Researcher: The target is a SPOR domain-containing protein from Bacteroidota, possibly just one domain of it: MKTWTLFLLLLMSGGVAFPQLNITYDLEKGITELLDLNQAAWEKVKKVDGYRIQIVSLSGTNSKMMVEKMQTEFDQKFPKITSYVTYFEPNFRLRVGDFRTKLDAYRFYREINAAYPGAFIIRDKIEYLFR

The starting design is a nanobody: QVQLAETGGGLVQPGGARTLSCAASESISRFLVMGWYRQAPGKPRELVAEIFVGGSTNYGDSLKGRFTISRDNAANTVNLQMNNLAPEDTALYYCNAQGVWNEPLVQYWGQGTQVTVSS

Computed backbone of the complex, before any changes:
């Protein structure tokens, strides 16, 4: 008895279920549910328009290493704020935070401006968990 | 042009203490990292201590907490407090500054100040 064949018939017939198909459907439904859960988690985190704070942008020899050292230093001080090192020719840039509004970015900027006087708020695509 | 001037070197007895000071021709807040390096005769130059613009510090492995780097914004200096000095700490100590905000990464070096620990 080929239970996978009965599952394929269910898909083609628009979801009418037969008792024989339930065994195959339950197994393939489990796989489908795992894929759906993974996709649903992925869809809750989207890149949207927002604001970040640029800490530094450097070019030249060893600039990647220096930006990464500054990222490590920042992360130790602010472990709850996500930091990003990106490359935009010819510079490596350290940007921090995912802020939906300029006001939220400004509140954090005020906390760090004394330590990072070259920092500024910039529009960016941010990672946002919709809820 | 950025200029760095070291002071505070000289002769010291074993177990003694000394503070090195590095004055900059520009505001020290403009640099991403400032620090101290040393070079003993016949040895490569090595990191002693560095301080990031954000305030975090990093020390060379061999120093065992005997040295402390600090920033004095009012005096516009970066200082190295050295305690419990030993003859192996005898070296030429250099001030270093790295990077200016959002400019190509460049290093600046002082002329160095000699610290000699008599045996």
């Amino acid at each position: 008895m080929k239970t996978w064949t009965l599952f394929l018939l269910l898909l083609m017939s628009g979801g009418v279920a037969f008792p024989q198909l339930n065994i195959t459907y339950d197994l393939e439904k489990g796989i489908t549910e795992l894929l759906d859960l993974n996709q649903a988690a992925w869809e809750k985190v989207k890149k949207v328009d927002g604001y970040r704070i640029q800490i530094v942008s450097l070019s030249g020899t060893n600039s990647k290493m220096m930006v990464e050292k500054m990222q490590t230093e920042f992360d130790q001080k602010f472990p709850k704020i996500t930091s990003y090192v990106t490359y935009f020719e010819p510079n490596f840039r350290l940007r921090v935070g995912d802020f939906r509004t300029k006001l939220d970015a400004y509140r954090f900027y005020r906390e760090i401006n004394a330590a990072y006087p070259g920092a500024f708020i910039i529009r960016d695509k941010i990672e946002y968990l919709f809820r | 042009q950025v200029q760095l001037a070291e002071t505070g070197g000289g002769l010291v007895q074993p177990g003694g203490a000394r503070t090195l000071s590095c004055a900059a021709s520009e505001s020290i807040s403009r640099f991403l990292v400032m620090g101290w390096y040393r070079q003993a005769p016949g040895k490569p130059r090595e990191l002693v201590a560095e301080i990031f613009v954000g305030g975090s510090t990093n020390y060379g492995d061999s120093l065992k907490g005997r040295f402390t780097i600090s920033r004095d914004n009012a005096a516009n200096t970066v200082n190295l407090q050295m305690n419990n000095l030993a003859p192996e700490d005898t070296a030429l100590y250099y001030c270093n500054a790295q990077g200016v905000w959002n400019e190509p990464l460049v290093q600046y070096w002082g002329q160095g100040t000699q610290v000699t620990v008599s045996s």

With each chain numbered sequentially, rather than by an antibody scheme, how does it sit?

Modeller: All three CDR loops reach the target. In CDR1, Leu32 rests on the target's Val56, Leu58 and Met70, and Val33 on Met66. CDR2 lies along a target helix, with Glu50 pairing with Lys69, Phe52 covering Lys69 and Glu73, and Gly54 and Ser56 hydrogen bonding to Lys77 and Glu73 respectively. In CDR3, Trp101 sits between a target strand and loop, while Asn102 and Leu105 bond to the target's backbone. These structures and the binding effects that follow, however plausible, are computed and not measured.

Researcher: The first step changes the binder's leucine 32 to asparagine and leucine 105 to methionine. What happens?

Modeller: Predicted binding is greatly reduced, and the nanobody has no reliable placement. Leu32 fills a hydrophobic patch at the target's Val56, Leu58 and Met70, where a polar amide probably fits poorly. Methionine stays nonpolar, but is more flexible than the leucine lying on the target's Asn62 and Met66. Either replacement could be responsible.

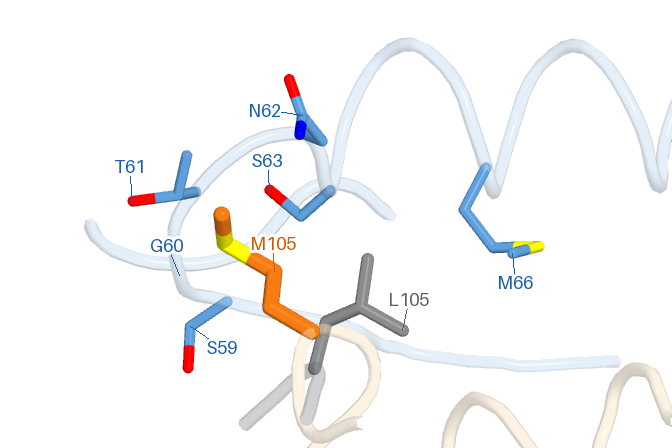
Leucine 105 to methionine, overlaid on the earlier pose near the target's Ser59, Asn62 and Met66, with the old side chain gray, the new orange and the target blue. The close-ups each come from a single predicted structure, whose polar contacts are dashed; the description keeps to bonds found in a majority of the models.

Researcher: What about tryptophan 101 to arginine, in CDR3?

Modeller: The modelled interaction gets much weaker, with no dependable pose. Tryptophan spreads its rings over the target's Val56, Tyr116, Pro117 and Gly118. Arginine likely loses that broad cover and brings a charge to an uncharged patch.

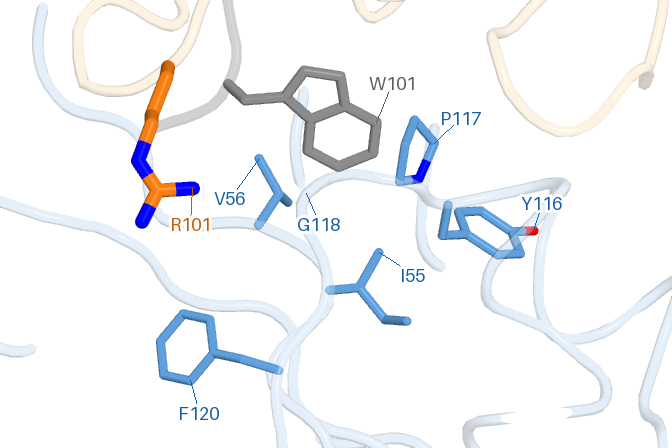
Tryptophan 101 to arginine, overlaid beside the target's Val56, Tyr116, Pro117 and Gly118.

Researcher: And phenylalanine 52 to histidine, in CDR2?

Modeller: That is far inferior by the score, and its position on the target is uncertain. Phe52 lies against the target's Lys69 and Glu73, whose side chains have nonpolar stems despite their charged tips. A smaller, more polar ring may cover those stems less well.

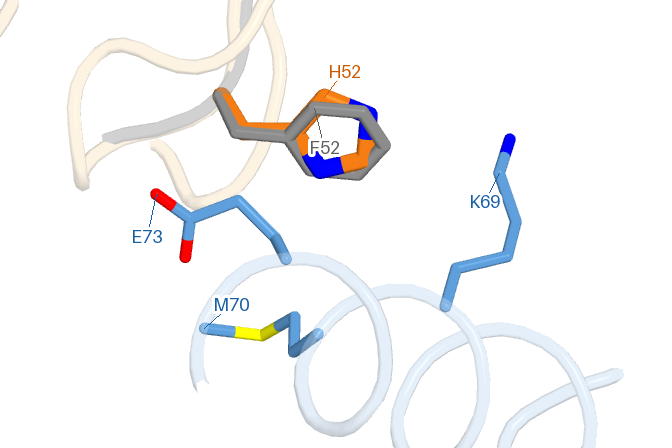
Phenylalanine 52 to histidine, overlaid beside the target's Lys69, Met70 and Glu73.

Researcher: How does glutamate 103 to asparagine, in CDR3, fare?

Modeller: Predicted affinity is much lower, and no convincing complex emerges. Glu103 only grazes the target's Ser57, Leu58 and Ser59, so the contacts don't explain why shortening it and removing its charge costs so much.

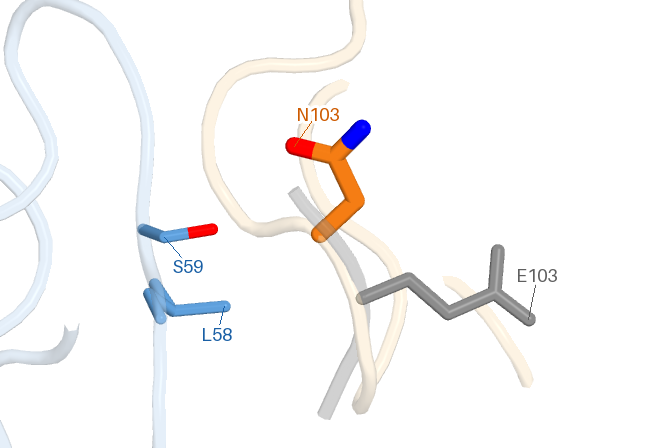
Glutamate 103 to asparagine, overlaid beside the target's Leu58 and Ser59.

Researcher: Suppose CDR3 takes proline 104 to leucine together with leucine 105 to phenylalanine.

Modeller: The pair greatly reduces predicted binding and leaves the pose unresolved. Pro104 hardly meets the target, but its ring may brace the loop so that Leu105 can bond, backbone to backbone, with the target's Ser59. Losing that brace or putting a bulky ring against the target's Met66 could each do harm.

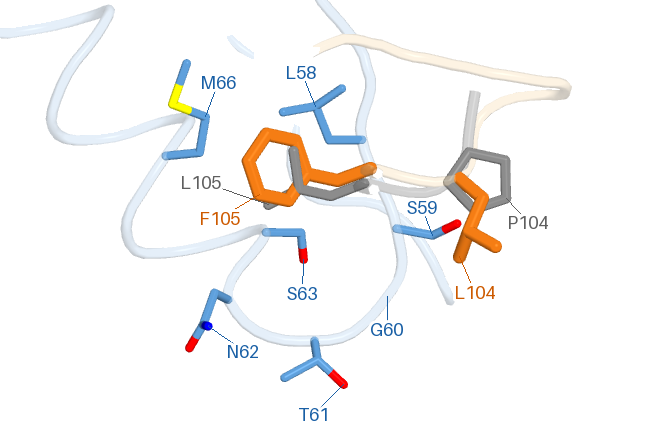
Proline 104 to leucine and leucine 105 to phenylalanine, near the target's Ser59, Asn62 and Met66.

Researcher: What comes of the binder's serine 56 to asparagine, in CDR2?

Modeller: The modelled interaction gets weaker. Serine hydrogen bonds to the target's Glu73. Asparagine still lies against that residue, but bonds to its backbone and to Gln76, while the binder's Trp101 gains contact with the target's Met70. The contacts offer no clear reason for the drop, though the original hydroxyl bond may be worth more than the new ones.

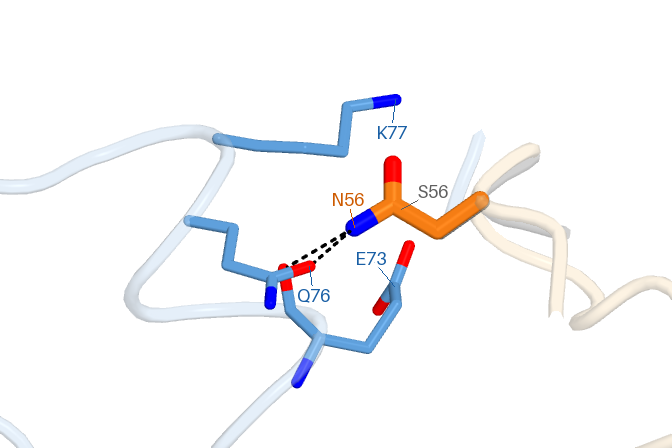
Serine 56 to asparagine, beside the target's Glu73, Gln76 and Lys77.

Researcher: And leucine 105 to glutamine, by itself?

Modeller: It is far inferior by the score, without a trustworthy pose. Glutamine could still make the backbone bond to the target's Ser59, which suggests that leucine's side chain matters too. Its compact, nonpolar shape probably suits the target's Met66 better than an amide does.

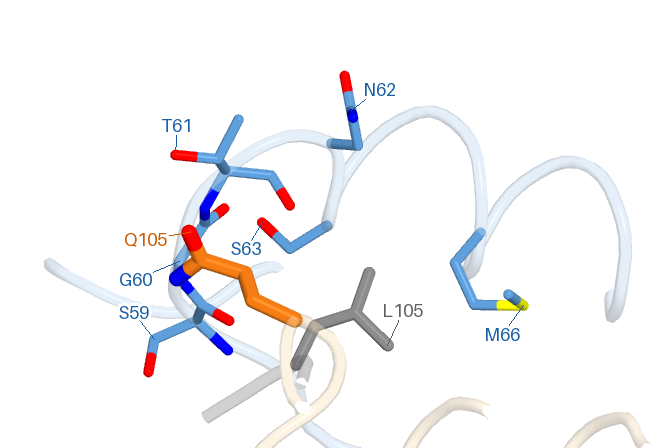
Leucine 105 to glutamine, overlaid beside the target's Ser59, Asn62 and Met66.

Researcher: This step pairs serine 29 to arginine, in CDR1, with asparagine 102 to threonine, in CDR3.

Modeller: Predicted affinity falls a long way, and the nanobody cannot be placed with confidence. Ser29 only brushes the target's Pro117, whereas Asn102 hydrogen bonds to the backbone of its Ser57. Threonine may be too short to keep that bond, but the large, charged arginine could also be at fault.

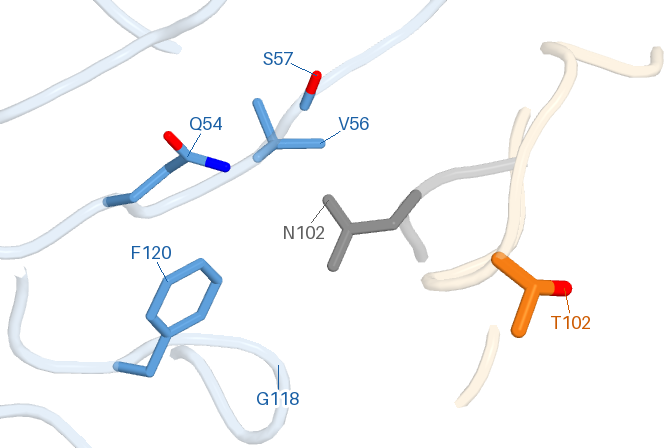
Asparagine 102 to threonine, near the target's Val56, Ser57 and Gly118.

Researcher: What does phenylalanine 52 to glutamate do?

Modeller: Predicted binding is sharply reduced, with no settled pose. Glutamate might pair with the target's Lys69, but it would also face the like charge of Glu73. As with histidine, the loss of a nonpolar ring over both residues is a likely cost.

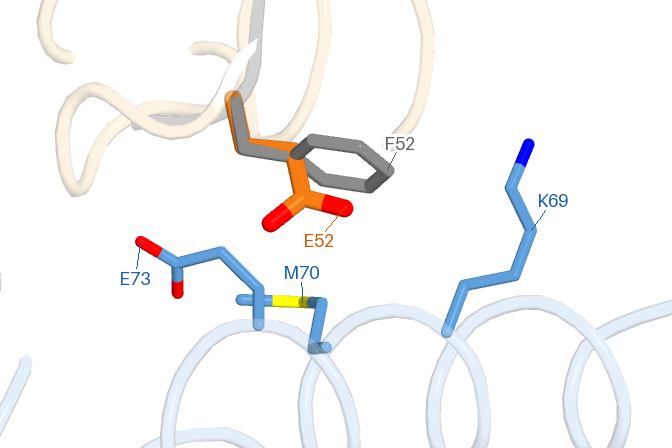
Phenylalanine 52 to glutamate, overlaid beside the target's Lys69, Met70 and Glu73.

Researcher: And the binder's leucine 32 to phenylalanine?

Modeller: The modelled interaction gets far weaker, and the placement becomes doubtful. Both side chains are hydrophobic, so shape is the likelier issue. A rigid, flat ring may not fit where leucine nestles among the target's Val56, Leu58 and Met70.

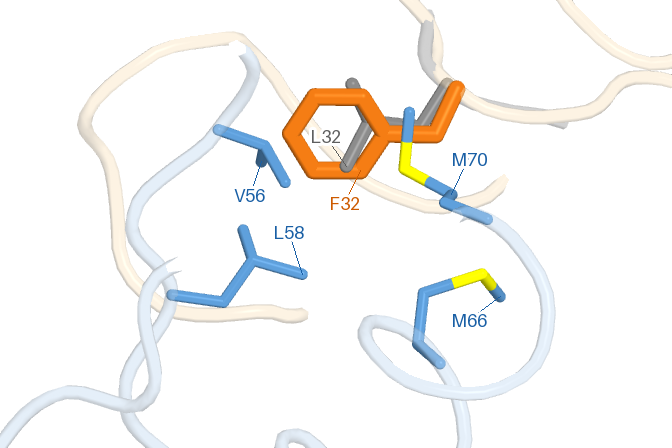
Leucine 32 to phenylalanine, beside the target's Val56, Leu58, Met66 and Met70.

Researcher: How about glycine 54 to asparagine, in CDR2?

Modeller: Predicted affinity is much lower, and no pose is dependable. Glycine bonds through its backbone to the target's Lys77. The added amide would lie near the target's Phe74, Ala115 and Tyr116, a largely nonpolar area that may offer it few partners.

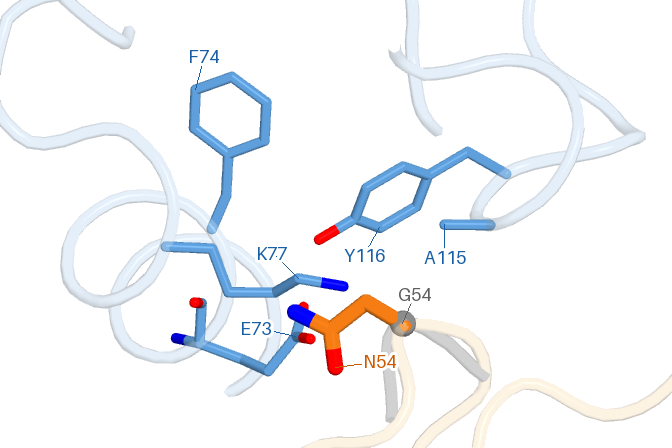
Glycine 54 to asparagine, overlaid beside the target's Glu73, Phe74, Lys77, Ala115 and Tyr116.

Researcher: And glycine 54 to aspartate?

Modeller: By the score it is far inferior, again with an uncertain pose. The target's Lys77 could attract the carboxylate, but Glu73 would repel it, and burying a charge is costly. The starting sequence remains the working design.

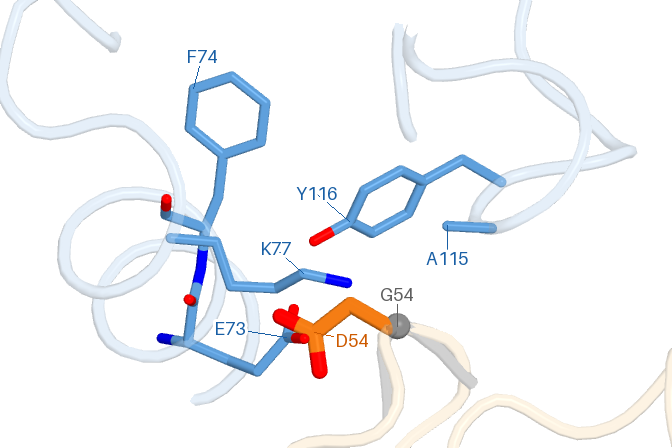
Glycine 54 to aspartate, overlaid beside the target's Glu73, Phe74, Lys77, Ala115 and Tyr116.

Researcher: What about valine 33 to leucine, in CDR1, along with glycine 54 to threonine?

Modeller: Predicted binding is improved, and both enter the working design. Leu33 rests on the target's Met66, as valine does. Thr54 trades glycine's bond to Lys77 for one to the target's Glu73, and lies against Glu73, Ala115 and Tyr116, although the binder's Leu32 loses touch with the target's Val56. So position 54 has room for a side chain, and threonine's methyl group may suit it better than an amide or carboxylate. The credit cannot be divided between the replacements.

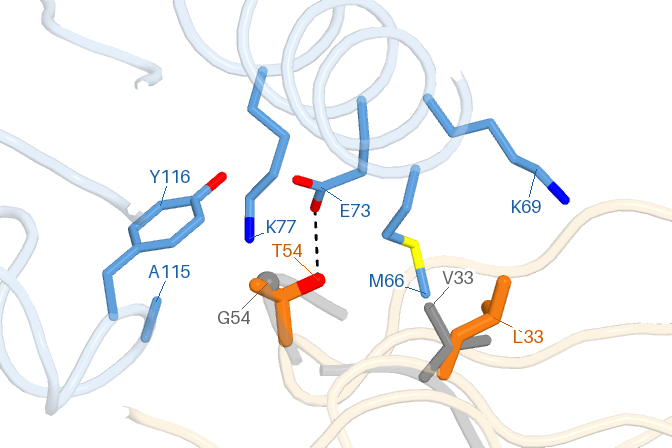
Valine 33 to leucine and glycine 54 to threonine, near the target's Met66, Glu73, Ala115 and Tyr116.

Researcher: On that background, what does valine 53 to proline do in CDR2?

Modeller: The modelled interaction gets much stronger, so proline is carried forward. In the working design valine only skims the target's Ala115, while proline sits against it. Over in CDR3, Trp101 reaches the target's Met70 and Asn102 gains bonds to the backbones of Ser57 and Gly118, though Leu105 leaves the target's Ser63. Proline restricts the backbone, so it may hold CDR2 in a shape that seats the whole nanobody better.

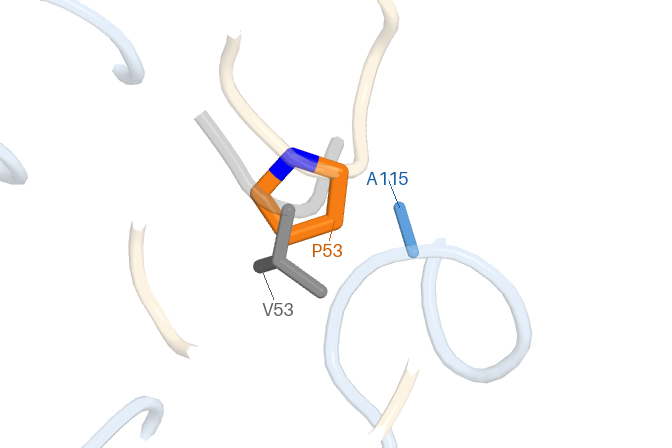
Valine 53 to proline, beside the target's Ala115.

Researcher: And glutamine 98 to tyrosine, in CDR3?

Modeller: Predicted binding is essentially unchanged, and the working design keeps glutamine. Both side chains lie on the target's Met66. The position seems to accept an aromatic ring without gaining anything from it.

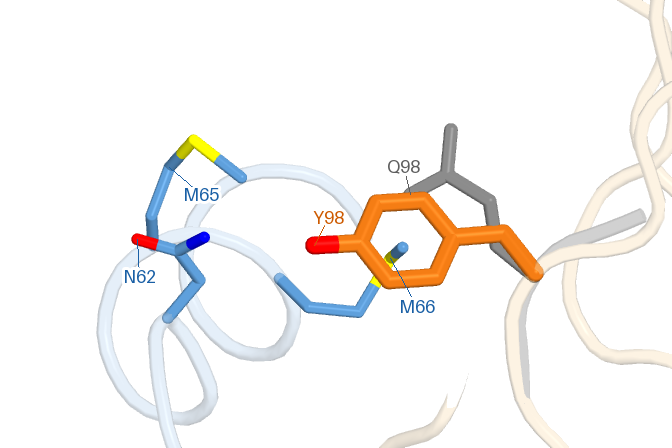
Glutamine 98 to tyrosine, beside the target's Asn62, Met65 and Met66.

Researcher: What happens with threonine 54 to leucine?

Modeller: It is superior by the score and joins the working design. Leucine keeps contact with the target's Glu73, Lys77 and Tyr116, and reaches Phe78 in place of Ala115. It has no hydroxyl, but its backbone bonds to Glu73, as the backbones of the binder's Gly55 and Ser56 now do too. Pro53 shifts from the target's Ala115 to Tyr116, Phe52 leaves its Met70, and the salt bridge from Glu50 to its Lys69 is lost. Fuller hydrophobic packing and the backbone bonds apparently outweigh those losses.

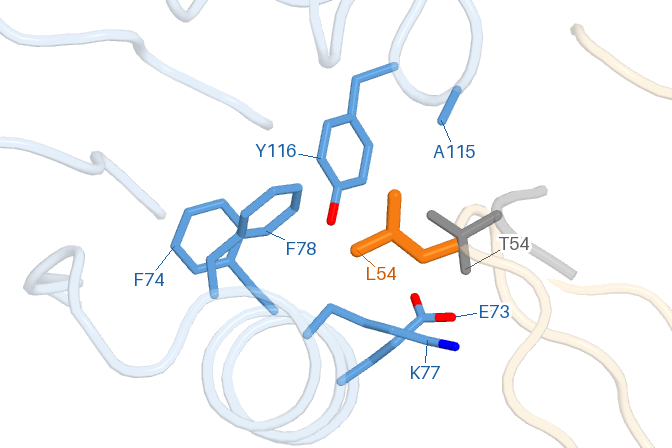
Threonine 54 to leucine, beside the target's Glu73, Lys77, Phe78 and Tyr116.

Researcher: And phenylalanine 52 to lysine with glycine 55 to leucine, both in CDR2?

Modeller: Predicted affinity is far lower, with no credible pose, so neither is kept. Lysine removes the ring and puts a positive charge beside the target's Lys69. Leucine might distort the turn where Gly55 bonds to the target's Glu73. This step cannot separate the effects.

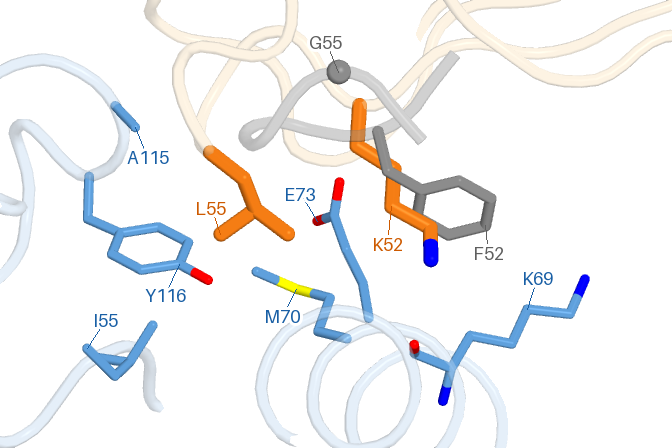
Phenylalanine 52 to lysine and glycine 55 to leucine, overlaid near the target's Lys69, Met70 and Glu73.

Researcher: Which design is best overall?

Modeller: The one carrying valine 33 to leucine, valine 53 to proline and glycine 54 to leucine. It is far superior to the start by the score, and its interface is confidently predicted: QVQLAETGGGLVQPGGARTLSCAASESISRFLLMGWYRQAPGKPRELVAEIFPLGSTNYGDSLKGRFTISRDNAANTVNLQMNNLAPEDTALYYCNAQGVWNEPLVQYWGQGTQVTVSS

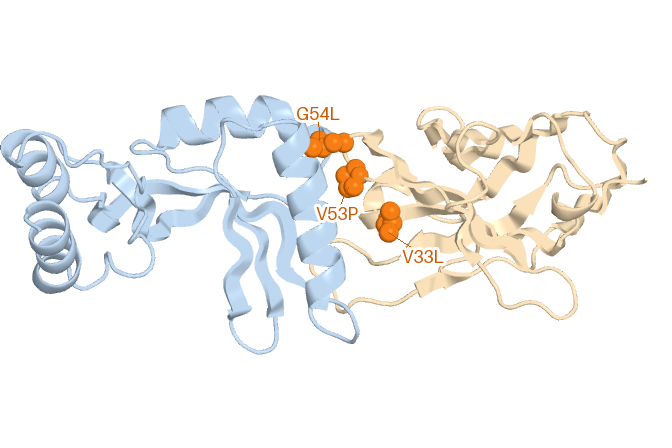
The whole final complex, with the target pale blue, the binder pale orange and the side chains that differ from the start as orange spheres.

Researcher: So what does this target want from a binder?

Modeller: The predictions favor nonpolar side chains of the right shape. That means the binder's Leu32 on the target's Val56, Leu58 and Met70, Phe52 across Lys69 and Glu73, Trp101 over Val56 and the Tyr116 to Gly118 loop, and Leu105 on Asn62 and Met66. They also favor a rigid proline at binder position 53, followed by a leucine reaching the target's Phe78 and Tyr116.

Hydrogen bonds complete the fit. The binder's Ser56 and CDR2 backbone hold the target's Glu73, while Asn102 and the Leu105 backbone engage the target's main chain. Position 98 takes glutamine or tyrosine about equally, and the Glu50 salt bridge appears dispensable.

The predictions argue against polar or charged replacements at binder positions 52, 101 and 105, a phenyl ring at 32, asparagine or aspartate at 54, and asparagine at 56 or 103. A residue with little contact, as Glu103 shows, is not necessarily free to change.